An arginine on one of the target's strands offered a binder both a positive charge to pair with and a long side chain to lean against. It belonged to a Txe/YoeB family addiction module toxin from Staphylococcus, and our starting partner for it was a 92-residue minibinder.

The target sequence: MSKYSIIIHISVKEDLKKLKQSRLMNEAITIINTLKYDPYEDSQSYTKLLSNKFNYYSRRISYEHRMIYKVNEENKEVLILSLWSYR

The starting binder: GFEETVEAMKKIRDALASQTSKLIDKLEKAKKKKKKEKLEELIEKLFQLLEKFVKLLAESEDADEEEQKKIKKEYEKLKKKADKALKIAEEQ

Structure prediction before any mutation:
């Protein structure tokens, strides 16, 4: 069963269109499913900052793109900040 | 106009996300503790700015005139911080 709610603001949903057009939607869905159960799982090039006062994280969708998110552990919520962060 | 402000906010949001990703790549390769600490501090600042722009952009959807004025005022404050942080990130 899912332990976390995923929140995607309307301003981030435009990234979903870019993911679909780039055929990266399945990779993003895999990460979202991971976040629903364990946003701290050490997979998908998971990055945690040492100081991490604000609980920001990233995971790699592809070589070029990262999913960037914030975890509110008290509310069991994951806020998606970007689905289209290219290098 | 307000539509031009929204477009500018989108460009800054995209730059923030891109630079954050690039700095994370550099953090993964960094060996020295002081370099890692400097990178992490900058990355966290970029994350905070990204979060604020994402929320501000969400508020801009269907904003009335009073809301648009508040959003533009907040944007001007955030833009100054973002421009500075992005310049520092590009120098890394």

That arginine was R66. The binder's first helix ran past it and the target's R60, while the second lay across the target's L49, Y56, I68 and L81. Every structure and outcome here came from computation, with nothing measured experimentally. Each candidate was made from, and compared with, the working design, the best binder up to that point.

## Candidate 1

We began with I43→L and L50→E in helix 2, and the modelled interaction stayed about the same. Position 43 lost its contact with the target's L49. The glutamate gave up the target's I68, stayed against L81 and hydrogen-bonded to S82, so a polar gain may have offset lost packing. Neither edit was kept.

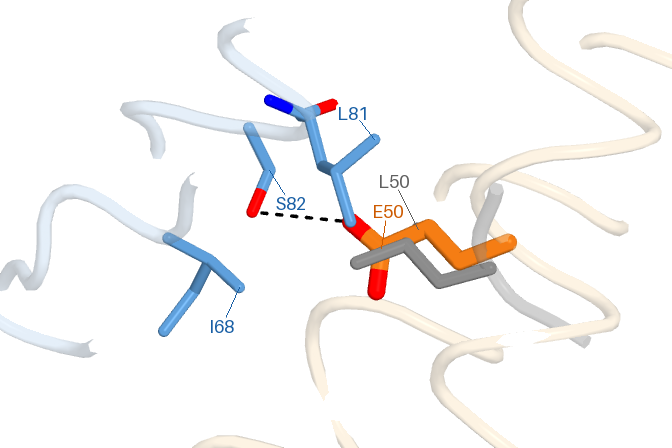
L50→E beside the target's I68, L81 and S82, with the old side chain gray, the new one orange and target residues blue. Dashes in these pictures mark polar contacts in a single prediction; the text counts only contacts that most of the models share.

## Candidate 2

R13→K, in helix 1, made the modelled interaction stronger. The arginine had hydrogen-bonded to the backbone of the target's S11. Lysine instead rested against S11 and formed a salt bridge with the target's D15, which plausibly put the same charge to better use. This became the working design.

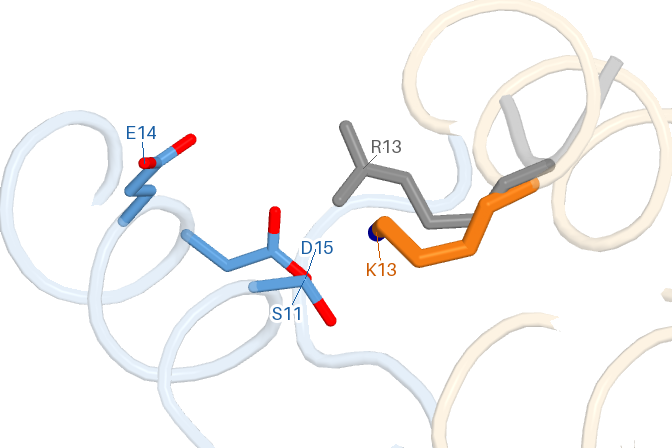
R13→K with the target's S11, E14 and D15.

## Candidate 3

With I24→G, in helix 1, the modelled interaction became much weaker. Isoleucine had lain against the target's T47 and R66; glycine reached neither, and the binder's S21 lost its hydrogen bond to R66. Removing the side chain probably left a gap, and glycine also tends to loosen helices. Isoleucine stayed.

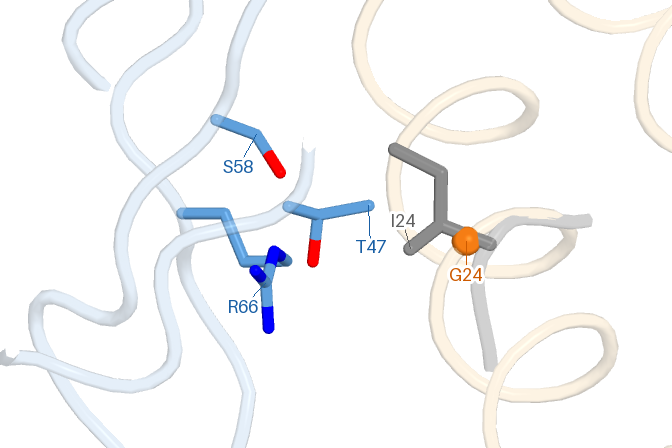
I24→G with the target's T47, S58 and R66.

## Candidate 4

E40→W and Q48→V, both in helix 2, sharply weakened the modelled interaction. Tryptophan still met the target's L49 and L50 and added S51, but lost glutamate's hydrogen bond to the L50 backbone. Valine kept glutamine's contacts with the target's F54 and Y56. The ring may have suited that loop poorly, though valine could share the blame. Both were dropped.

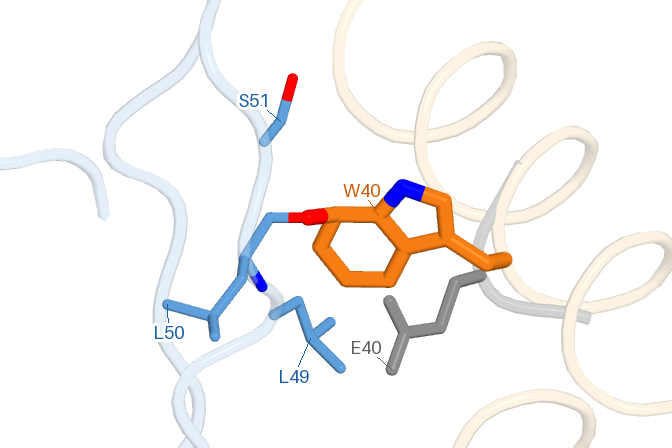
E40→W with the target's L49, L50 and S51.

## Candidate 5

Next came I24→F and F47→V, and the modelled interaction grew stronger. The new ring on helix 1 kept the target's T47 and R66 and extended to L49 and S58. Across on helix 2, valine let go of L49 while retaining Y56 and I68. Shrinking one side chain may have made room for the other, but their effects could not be separated. Both entered the working design.

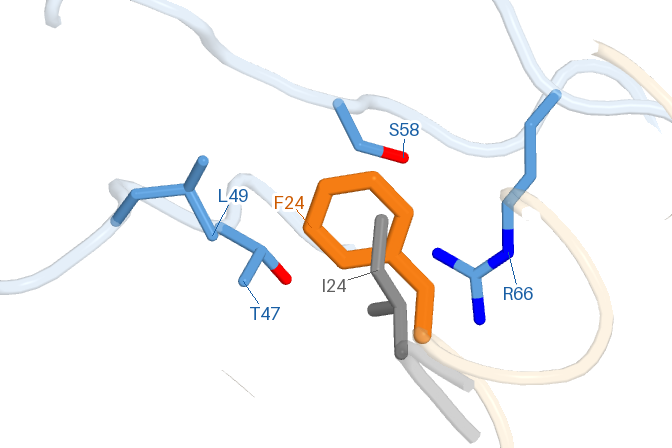
I24→F with the target's T47, L49, S58 and R66.

## Candidate 6

K22→R and K55→L left the modelled interaction essentially unchanged. Position 22, in helix 1, did not engage the target in either form. Position 55, in helix 2, merely went from grazing the target's L79 to grazing H9. The binder's S21 lost its hydrogen bonds to the target's R66 at no evident cost. Neither edit was adopted.

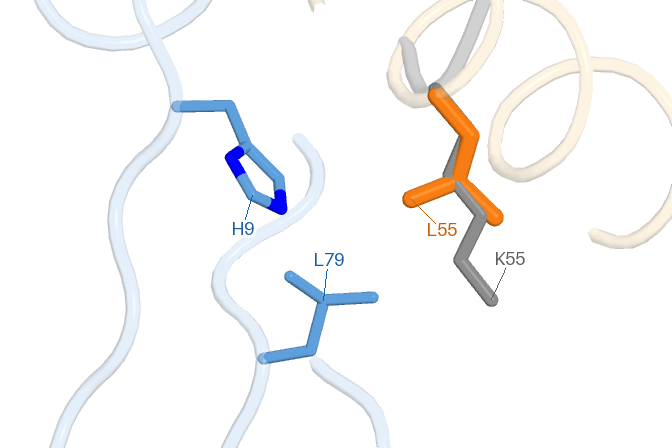
K55→L with the target's H9 and L79.

## Candidate 7

L42→T, in helix 2, made no real difference to the modelled interaction. Neither side chain held a lasting contact with the target, which probably explains the indifference. The working design kept leucine.

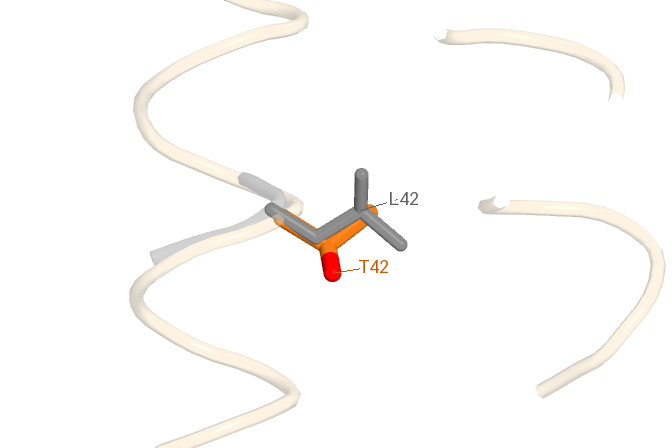
L42→T, with no target residue close enough to be drawn.

## Candidate 8

After D62→N, the modelled interaction held steady. This removed a negative charge from a binder loop, at a position out of contact both before and after. The binder's D14 and S18 settled against the target's Y86, without apparent benefit. The edit was not kept.

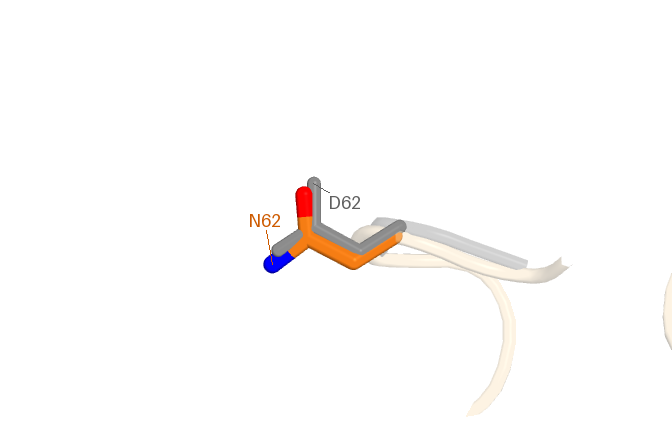
D62→N, with no target residue near enough to show.

## Candidate 9

The pair L50→K and K55→R gave a far weaker modelled interaction. At position 50, nonpolar contact with the target's L81 gave way to hydrogen bonds with its backbone and with S82, while arginine at 55 drifted clear of L79. The binder's K10 also lost its salt bridge to the target's E14. A positive charge near the hydrophobic patch may have been costly, but neither edit was tested alone. Both were discarded.

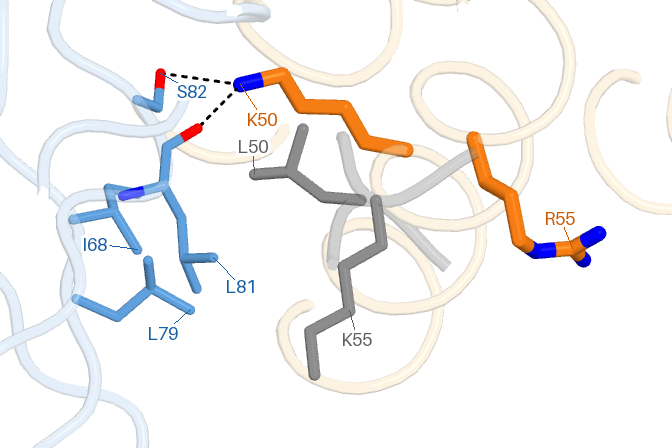
L50→K and K55→R with the target's I68, L79, L81 and S82.

## Candidate 10

S21→A and V54→A, one in each helix, weakened the modelled interaction. Alanine at 21 still touched the target's R66, but without hydrogen bonds. At 54, valine's contacts with the target's H9 and V12 dwindled to a brush with S11. Since candidate 6 had shed those hydrogen bonds harmlessly, the missing valine seemed the likelier cause, though unproven. The working design stood.

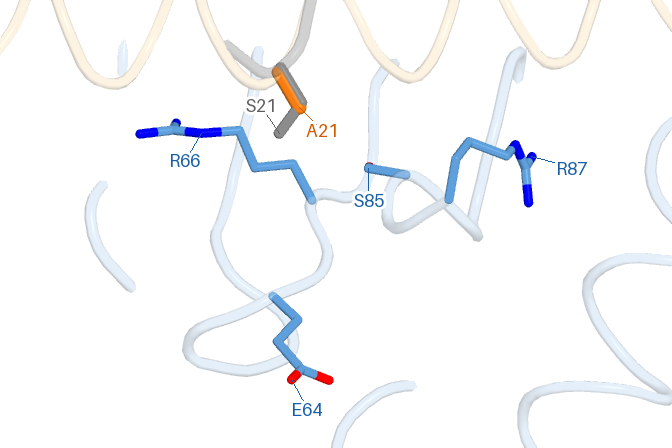
S21→A with the target's E64, R66, S85 and R87.

## Candidate 11

Tried alone, K55→L left the modelled interaction about where it was. Again, a faint touch on the target's L79 became a faint touch on H9. This position seemed too peripheral for a hydrophobic side chain to bury much surface, and lysine remained.

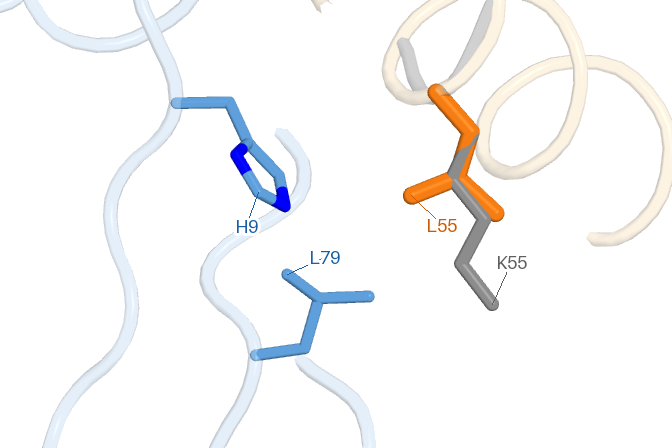
K55→L near the target's H9 and L79.

## Candidate 12

Under D25→A and E51→A, the modelled interaction weakened greatly. On helix 1, D25 had formed salt bridges with the target's R60 and R66, which alanine hardly reached. On helix 2, E51 had paired with the target's K70 and hydrogen-bonded to Y56; alanine retained only the contact with L81. Leaving those basic residues with fewer partners was the likely problem, though the two losses could not be apportioned. Both acids stayed.

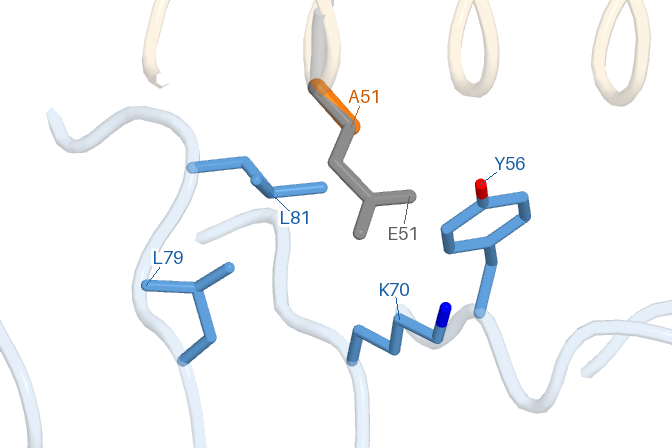
E51→A with the target's Y56, K70, L79 and L81.

## Candidate 13

E44→L and E61→D produced no clear change in the modelled interaction. Leucine, in helix 2, added the target's L49 and Y56 to the existing F54 contact, while loop position 61 still only skimmed the target's I10. The binder's V47 slipped off the target's I68, perhaps cancelling any gain. Neither edit went forward.

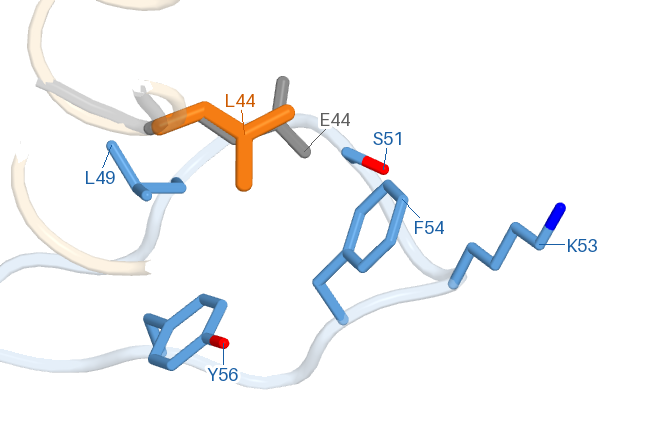
E44→L with the target's L49, S51, K53, F54 and Y56.

## Candidate 14

L50→F together with K55→G left the modelled interaction much weaker. Phenylalanine met the target's S82 in place of L81, and glycine touched nothing. The binder's K10 and K13 lost their salt bridges to the target's E14 and D15. Either an oversized ring or a glycine inside helix 2 could have unsettled the fit. Both were set aside.

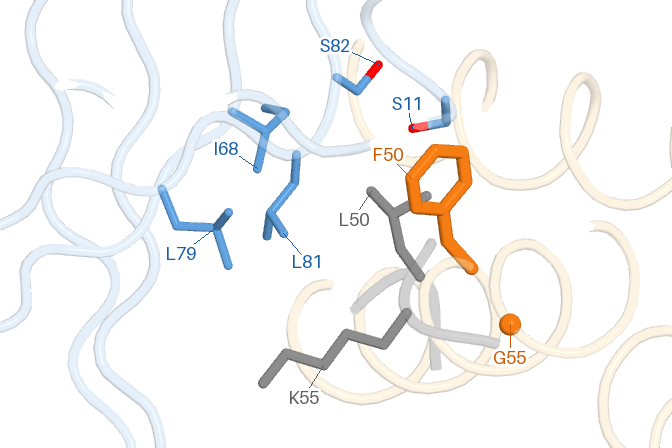
L50→F and K55→G with the target's S11, I68, L79, L81 and S82.

## Candidate 15

With K13→M and I43→Y, the modelled interaction fell off steeply. No reliable arrangement of the complex emerged, so new contacts could not be read. Methionine could not replace lysine's salt bridge to the target's D15, and tyrosine may have been too bulky where isoleucine had met the target's L49, but both explanations were conjecture. The working design was unchanged.

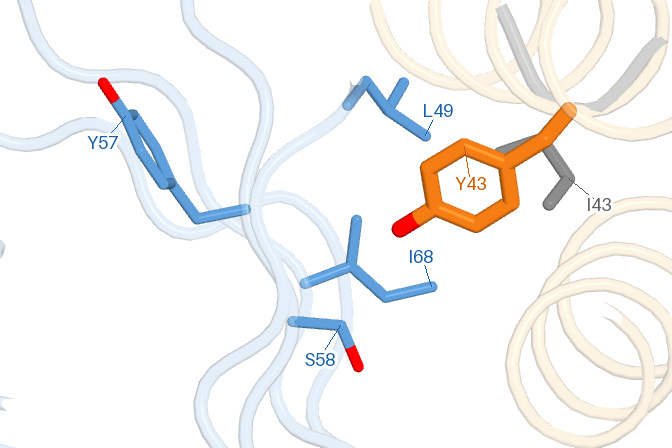
I43→Y laid onto the earlier design's pose, with the target's L49, Y57, S58 and I68.

## Candidate 16

D14→N and E40→S strengthened the modelled interaction. On helix 1, aspartate had sat near the target's like-charged D15, whereas neutral asparagine rested against Y86. On helix 2, serine gave up the target's L49 but hydrogen-bonded to the backbone of its L50, a bond glutamate had by then lost. The binder's E37 also reached that leucine. Less repulsion and a closer fit to the loop could each have helped, and both edits were kept.

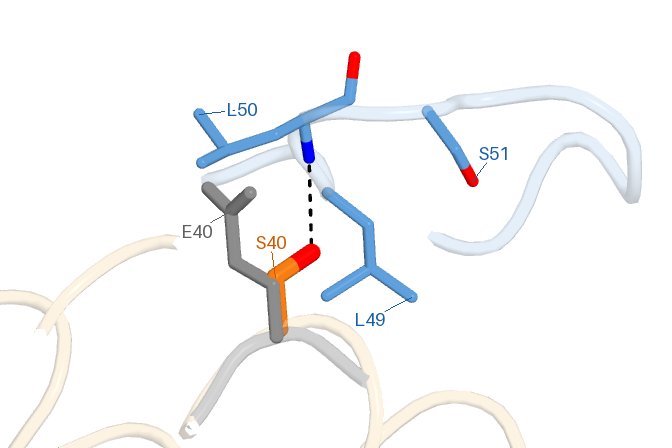
E40→S with the target's L49, L50 and S51.

## What the target asked for

The best design carried R13→K, D14→N, I24→F, E40→S and F47→V. Its modelled interaction was far stronger than the starting binder's, with a confidently predicted interface.

The final binder: GFEETVEAMKKIKNALASQTSKLFDKLEKAKKKKKKEKLSELIEKLVQLLEKFVKLLAESEDADEEEQKKIKKEYEKLKKKADKALKIAEEQ

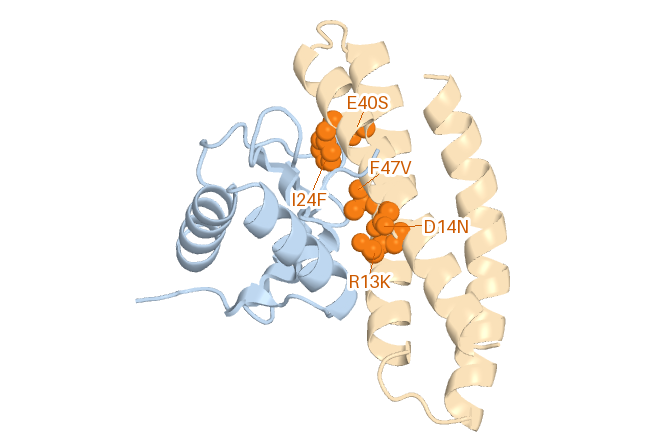
The whole final complex, with the target pale blue, the binder pale orange and side chains that differ from the start as orange spheres.

The predictions favored complementary charges: the binder's D25 and E28 facing the target's R60 and R66, its E51 facing K70, and its K13 facing D15, with a neutral residue next door at 14.

They also favored well-fitted packing. That meant a phenylalanine at binder position 24, spanning the target's T47, L49 and R66, combined with a small valine at 47 over Y56 and I68. Medium-sized aliphatic side chains suited binder positions 43, 50 and 54, although glutamate at 50 was tolerated in one pair. A small hydrogen-bonding residue at 40 fitted the target's loop.

The clearest thing to avoid was glycine at binder position 24. On the evidence of paired edits only, the predictions also disfavored removing the charges at 13, 25 and 51, large rings at 40, 43 or 50, lysine at 50, and alanines at 21 and 54. The edits tried at 22, 42, 61 and 62, like leucine at 55, offered no predicted gain.